User: The target is a ParA family protein: MKVISLINLKGGVGKTISSINIACILASKGNSVLIIDNDKQGNTSKFFNVHDYDEPGISEVLTIKDFDIKRVIKNTKYSGLDVVQANMTLLRANKEILMDVSRPQQTRLKRALKKIEYKYDYCIIDNAPDINMSIINALVASDDVLVPIKVDKFAFDGLEPDLRTVKRISL
The starting design is a 75-residue minibinder: SKRRLIIIAVITNDDGTITVKIVALDLANDGEILLNEEKIVKSEEEAEKIIEELKKKYGDKYAYIILPFKAEELN

The predicted pose of the binder on its target:
Amino acid sequence: MKVISLINLKGGVGKTISSINIACILASKGNSVLIIDNDKQGNTSKFFNVHDYDEPGISEVLTIKDFDIKRVIKNTKYSGLDVVQANMTLLRANKEILMDVSRPQQTRLKRALKKIEYKYDYCIIDNAPDINMSIINALVASDDVLVPIKVDKFAFDGLEPDLRTVKRISL
Amino acid sequence: SKRRLIIIAVITNDDGTITVKIVALDLANDGEILLNEEKIVKSEEEAEKIIEELKKKYGDKYAYIILPFKAEELN
Repeated sequence: MKVISLINLKGGVGKTISSINIACILASKGNSVLIIDNDKQGNTSKFFNVHDYDEPGISEVLTIKDFDIKRVIKNTKYSGLDVVQANMTLLRANKEILMDVSRPQQTRLKRALKKIEYKYDYCIIDNAPDINMSIINALVASDDVLVPIKVDKFAFDGLEPDLRTVKRISL
Repeated sequence: SKRRLIIIAVITNDDGTITVKIVALDLANDGEILLNEEKIVKSEEEAEKIIEELKKKYGDKYAYIILPFKAEELN
């Protein structure tokens, strides 16, 4: 399983659209793909209609010892694409990780993903543009990081700010 | 993957100052936090200077991720 984190310089819709498009393209090519929403705003979760404050998601994967990540994986309407939701409980989850000295704080997502690496060819992580414990967990679990890059040196009339060019950083 | 990573978050505050958050991770050692610093500066130029000094100090042995200061790729 190849784990890829997306981190956008601008949060919100542009980052989320990039993550969704990459995951959908990989799935359309016959791969088994997991997309993980790792943003408390939950825009990827809302896109897939799985956003729910009262349901478990990435927050429980990060905070509950030995939590079975399979319990929070949901199918999408896109063949070969599954999702793990995020919601505002992630704010509290980040605090809980920092306060829990009984076990490693940085490797929780990596360990959870190891248990399901046989199920998926790719895991795409949609990260908030921040440096907190949930983002550190995503980066530690990742093989590559994609950062959207503006192409300011090319003058194109009617430029869309969407998927232009990404910088790949191999971890 | 056995690399060290420096993540630099550049945050423009409501008062026009800029917070520069710097985290270094040893990815070869379970993401051990090697550095965790925060600096407040008055301008983008001062933030750029901090980033340039970090790159000079830590060199090419580190990967660098810079969040959301400039969209341009660094060579």
How does it sit on the target?

Model: It lays a hydrophobic sheet against it. Binder Ile7, Ala9 and Val23 gather around target Ile131, while binder Leu5, Leu25 and Leu27 cover target Ile136, Val140 and Leu171. On the fourth strand, Ile65, Leu67 and Pro68 meet target Val145, Ile7 and Leu9, respectively. All structures and outcomes here come from computation rather than measurement. Each step mutates the reference, the best binder so far.

User: Should Ile8Gln/Ala71Met bind worse than the starting design?

Model: No, it should bind about the same. Position 8 loses a faint touch on target Ile131, Met71 only grazes target Ile149, and binder Ile65 leaves target Ile169. The start remains the reference.

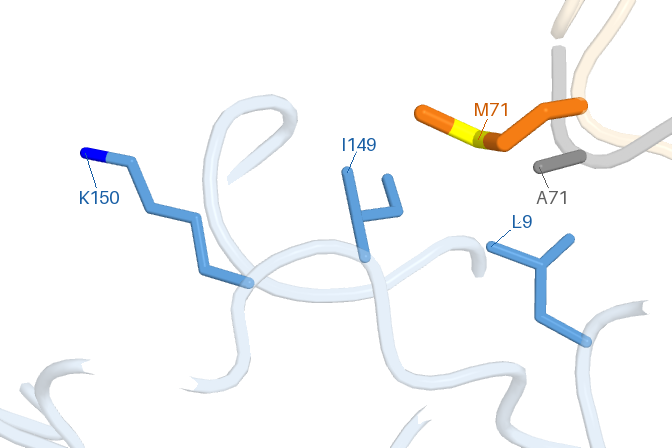
Ala71Met beside target Leu9, Ile149 and Lys150, with the old side chain gray, the new one orange and target residues blue. In every panel, a dashed line is a polar contact in that particular model; the text follows the consensus of the predictions, so the two can differ.

User: With Lys21Arg/Ala63Gly, would binding remain the same?

Model: No, it is predicted to fall sharply. Arg21, on the second strand, rests more fully on target Ile131, while Gly63 loses a marginal contact with target Ile169. These contacts hardly explain the drop, though glycine may loosen the fourth strand.

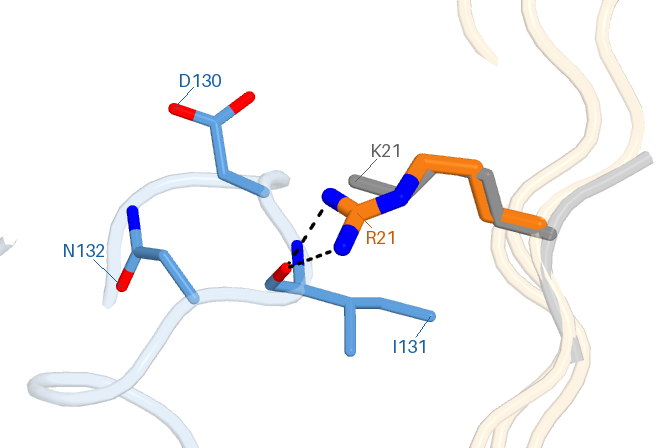
Lys21Arg near target Asp130, Ile131 and Asn132.

User: Does Ser1Lys/Leu27Ile/Gly31Ser improve complementarity?

Model: No, predicted binding is far worse, with no reliable placement of the binder. Leu27 had covered target Val140 and Leu171, while the other two made light contact. The cause cannot be assigned to one mutation.

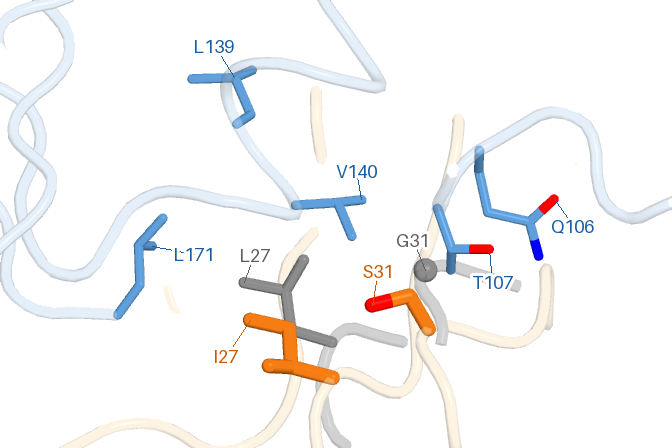
Gly31Ser and Leu27Ile with target Gln106, Val140 and Leu171.

User: Should Ile33Leu/Leu67Lys bind worse than the reference?

Model: Yes, much worse in the prediction, which finds no dependable bound arrangement. Ile33 had only brushed target Gln106, but Leu67 lay against target Ile7, where burying a charge could be costly.

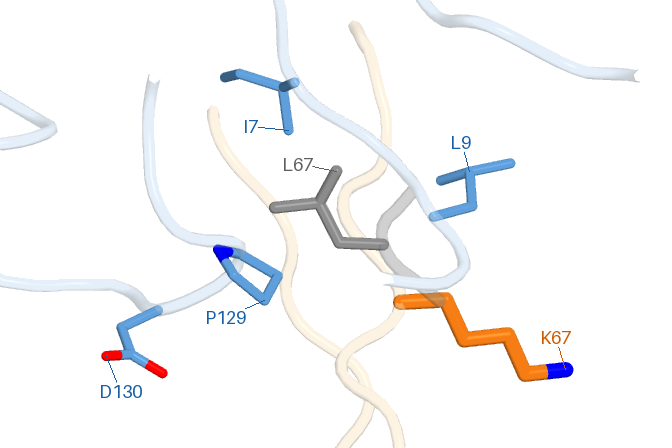
Leu67Lys among target Ile7, Leu9, Pro129 and Asp130.

User: Would Pro68Val/Glu73Asp/Asn75Gln leave binding unchanged?

Model: No, binding is expected to increase, and this becomes the reference. Val68 gives up proline's packing against target Leu9, and position 73 still has no lasting contact. However, Gln75 and its neighbour Leu74 gain backbone hydrogen bonds to target Gln41 and Lys40, which may anchor the binder's tail.

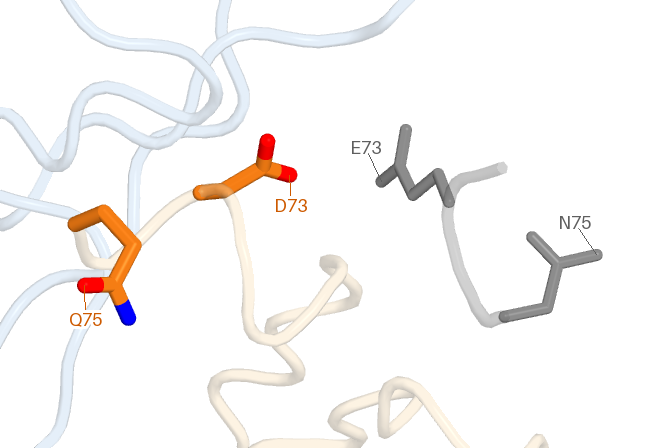
Glu73Asp and Asn75Gln, with the old binder laid onto the new pose.

User: Does Leu67Met/Phe69Leu make a better fit?

Model: Yes, modelled binding improves, and both are kept. Leu67 reached target Ile7 and Pro129; Met67 also reaches target Leu9, Asp130 and Ile131. Leu69 meets target Pro129 as phenylalanine did. Flexible methionine plausibly fills this pocket better, although its effect is not isolated.

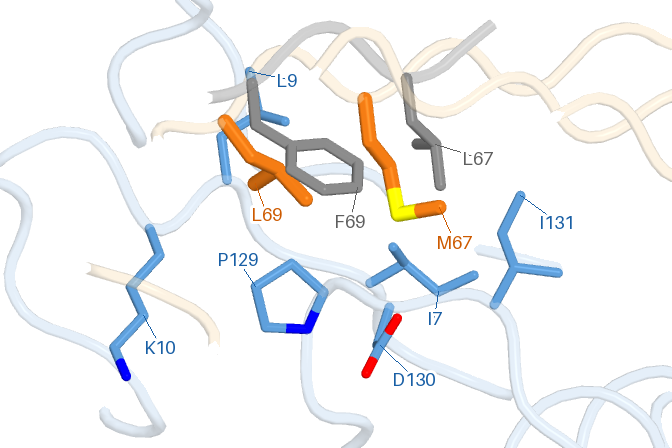
Leu67Met and Phe69Leu with target Ile7, Leu9, Pro129 and Ile131.

User: Should Leu5Met/Asp73Asn weaken binding?

Model: Yes, it is predicted to bind worse. Met5 retains target Leu139 and Leu171, Asn73 loses a glancing contact with target Gly11, and binder Lys2 gains a backbone hydrogen bond with target Ser170. The contacts leave the decline unexplained.

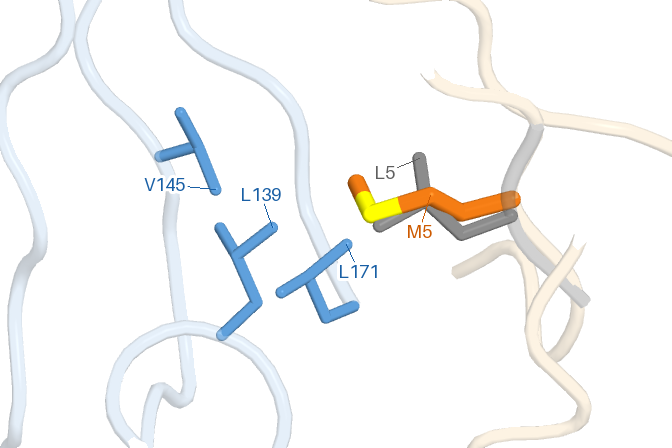
Leu5Met beside target Leu139, Val145 and Leu171.

User: If Arg3Glu/Tyr64Ala were the only difference, would binding hold steady?

Model: No, computed binding drops steeply. Arg3 hydrogen-bonded to the backbone of target Ser170 and leaned on target Leu171; Glu3 does neither. Losing that hold may outweigh new contacts, including Ala64 against target Phe156.

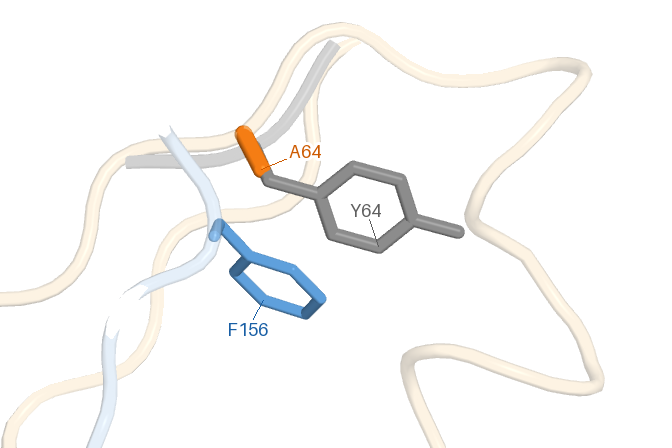
Tyr64Ala with target Phe156.

User: Does Leu27Met/Glu44Asp/Glu48Gln improve the interface?

Model: No, predicted binding is essentially unchanged, so the reference stays. Met27 keeps target Val140 but loses target Leu171, and helix positions 44 and 48 have no stable target contact either way. Gains and losses elsewhere may cancel.

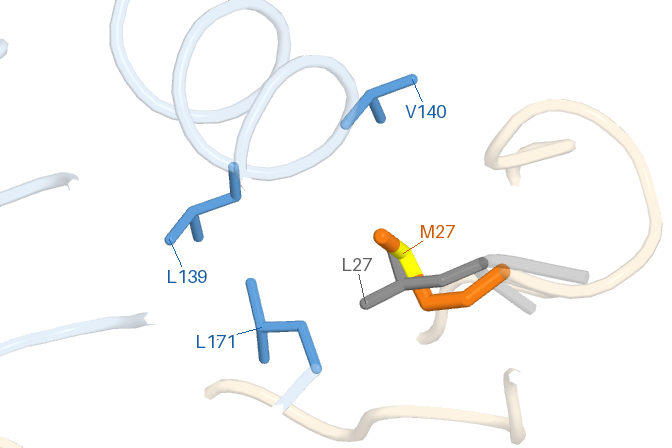
Leu27Met near target Leu139, Val140 and Leu171.

User: Should Lys2Pro/Ile7Leu bind less well?

Model: No, about equally well by prediction, and it is not adopted. Leu7 covers target Ile131 and Leu139 as isoleucine did. Pro2 loses a hydrogen bond to the backbone of target Ser142, perhaps offset by a new one from binder Arg3 to target Leu171.

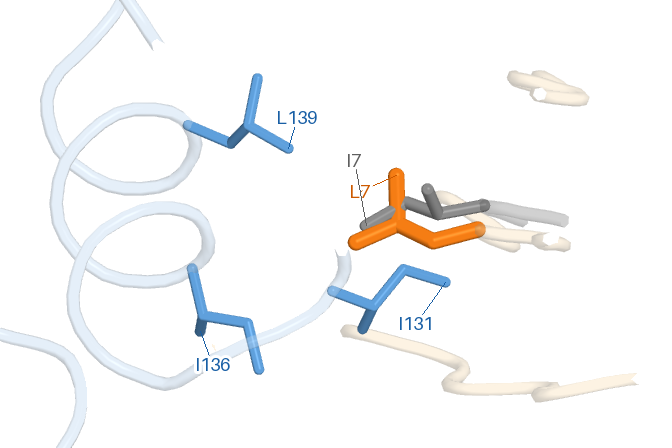
Ile7Leu with target Ile131, Ile136 and Leu139.

User: Would binding stay the same with Ile7Ser/Ala9Ser?

Model: No, a large decrease is predicted, and the binder's position becomes uncertain. Both first-strand residues pressed against target Ile131, with position 7 also reaching target Leu139. Small polar serines probably cover that greasy patch poorly.

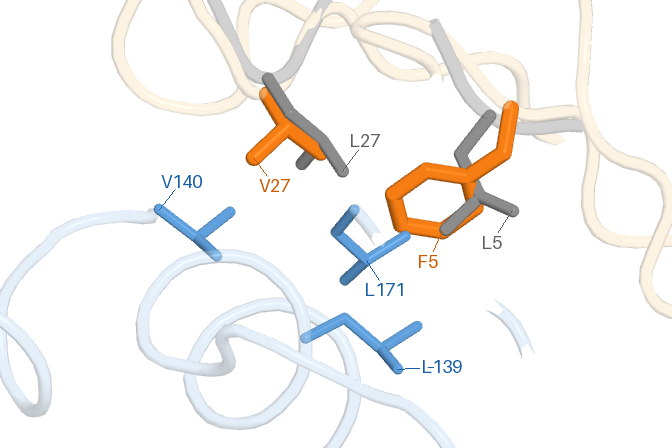
Leu5Phe and Leu27Val with target Leu139, Val140 and Leu171.

User: And taking Leu5Phe/Leu27Val, the step that comes just before those serines, does the same reference fit better with it?

Model: No, predicted binding is far worse. Phe5 keeps target Leu139 and Leu171, but the shorter Val27 loses target Leu171 and scarcely reaches target Val140. Binder Ile65 and Met67 also lose packing, suggesting that the altered bulk shifts the sheet. Neither this pair nor Ile7Ser/Ala9Ser is kept.

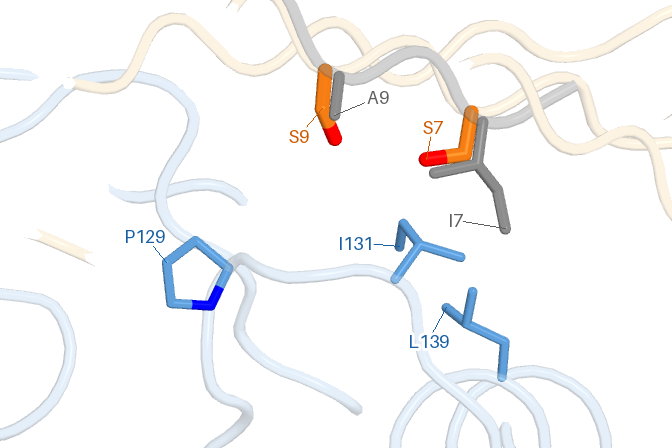
Ile7Ser and Ala9Ser with target Pro129, Ile131 and Leu139.

User: Should Ile33Phe/Ile65Thr bind worse than the reference?

Model: Yes, it is expected to be far worse. Phe33 keeps target Gln106 and adds target Ile136, but Thr65 loses target Val145 and only skims target Leu9 and Ile169. A hydroxyl may suit that nonpolar surface badly.

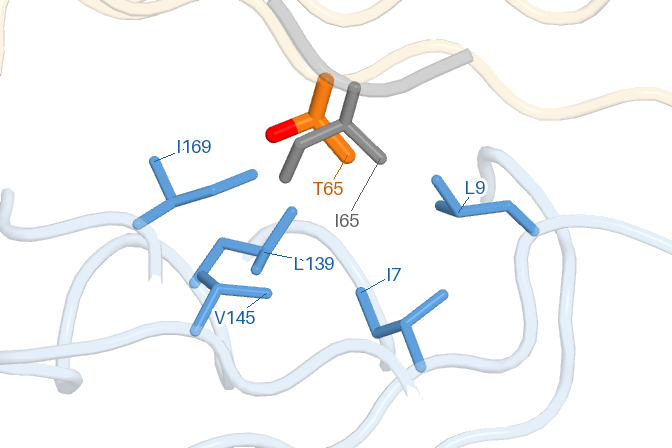
Ile65Thr near target Leu9, Val145 and Ile169.

User: With Ile7Leu/Val68His, would binding remain the same?

Model: No, it is predicted to increase, making this the reference. Leu7 preserves packing against target Ile131 and Leu139. Where Val68 merely brushed target Leu9, His68 forms a backbone-to-backbone hydrogen bond with it. Ile7Leu was neutral alongside Lys2Pro, so that bond is a plausible, though unproven, source of the gain.

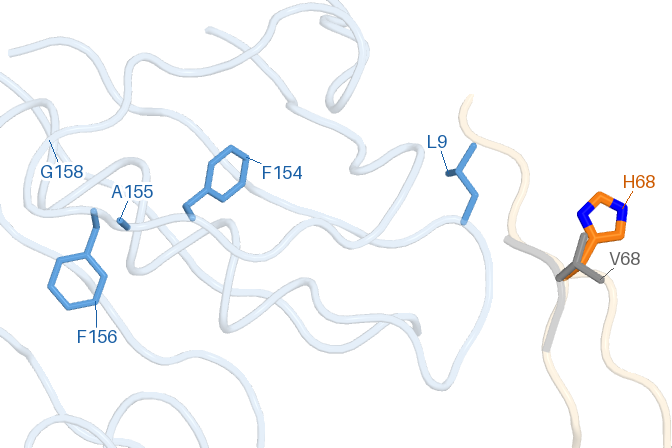
Val68His with target Leu9, Phe154 and Phe156.

User: Does Lys2Thr/Ile8Trp improve complementarity?

Model: No, modelled binding worsens greatly. Thr2 loses the hydrogen bond to target Ser142, and binder Arg3 lets go of target Leu171. Trp8, despite its size, still only grazes target Ile131. The Ser142 bond was lost harmlessly with Lys2Pro/Ile7Leu, so the release of Arg3 or tryptophan's bulk may matter more.

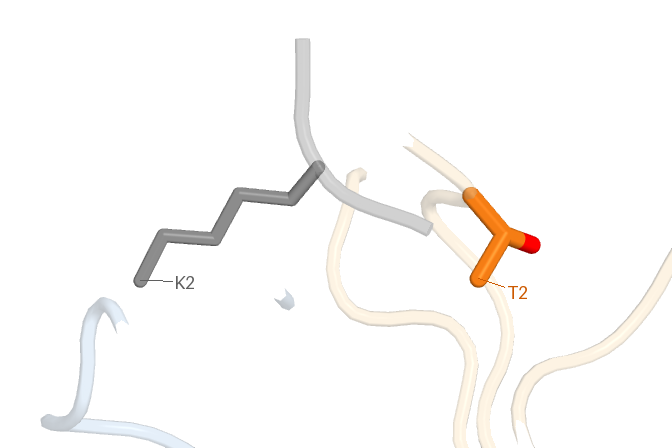
Lys2Thr, with the old binder laid onto the new pose.

User: Should Leu27Met/Asp30Thr weaken binding?

Model: Yes, severely, according to the prediction. Thr30 loses aspartate's salt bridge with target Lys110 and its packing against target Thr107, while binder Met27 and Arg3 both lose target Leu171. Leu27Met was tolerated in an earlier combination, which casts suspicion on the missing charge.

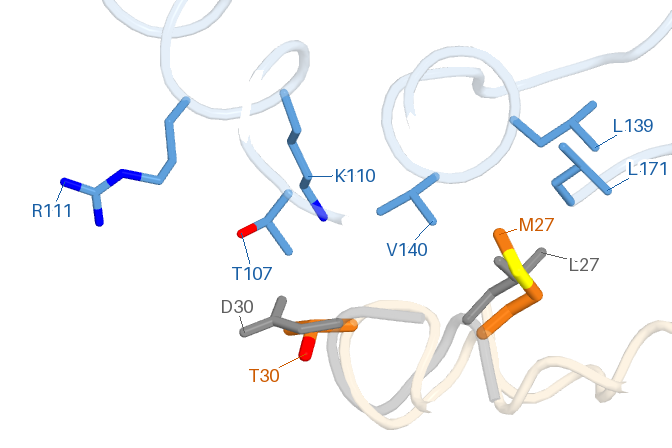
Asp30Thr and Leu27Met with target Thr107, Lys110, Val140 and Leu171.

User: Would Leu7Lys/Leu69Met leave binding as it is?

Model: No, computed binding falls a long way. Met69 still meets target Pro129. Lys7 keeps target Ile131 and bonds to the backbone of target Asp130, but abandons target Leu139, and binder Met67 loses part of its packing. A charge probably disrupts this hydrophobic cluster.

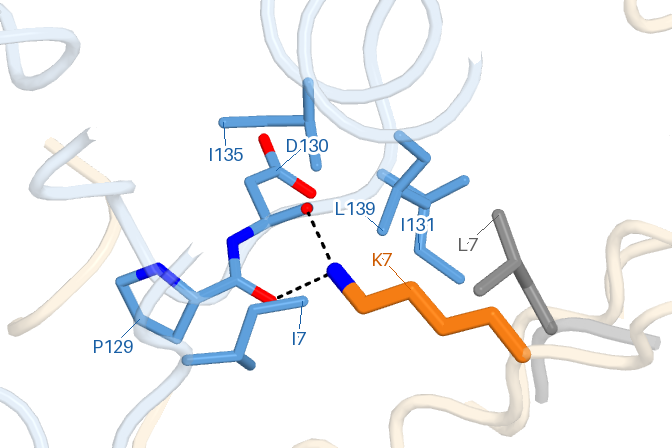
Leu7Lys among target Asp130, Ile131 and Leu139.

User: Does Met67Ile/His68Pro improve the fit?

Model: No, predicted binding is much worse. Branched Ile67 reaches only target Ile7 and Pro129. Pro68 touches target Leu9 but loses the backbone bond, consistent with proline lacking an amide hydrogen. Binder Arg3 and Leu74 lose their backbone bonds too.

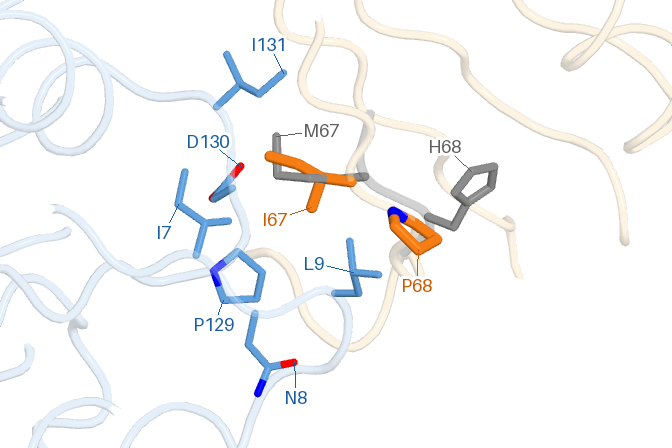
Met67Ile and His68Pro with target Ile7, Leu9, Pro129 and Ile131.

User: Which design comes out best?

Model: The one carrying Ile7Leu/Leu67Met/Pro68His/Phe69Leu/Glu73Asp/Asn75Gln. It is predicted to bind far better than the start, with a confidently modelled interface. Its sequence is: SKRRLILIAVITNDDGTITVKIVALDLANDGEILLNEEKIVKSEEEAEKIIEELKKKYGDKYAYIIMHLKAEDLQ

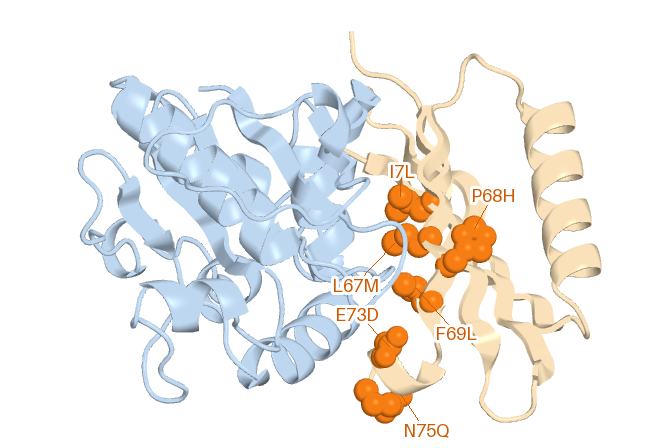
The final complex, with the target pale blue, the binder pale orange and side chains that differ from the start as orange spheres.

User: What does this target want from a binder?

Model: The predictions favor a nonpolar sheet face: leucine or isoleucine at binder position 7, with Ala9 and Val23, around target Ile131; Leu25 and Leu27 against target Ile136 and Val140; Ile65 on target Val145; and flexible Met67 among target Ile7, Leu9 and Pro129.

Around that core they favor polar anchors: binder Asp30 paired with target Lys110, and backbone hydrogen bonds from binder Arg3, His68 and Leu74 to target Leu171, Leu9 and Lys40, respectively.

They disfavor polar or charged side chains at binder positions 7, 9, 65 and 67, beta-branched residues at 27, proline at 68, and losing Arg3 or Asp30. Because the mutations came in groups, each of these preferences remains an inference.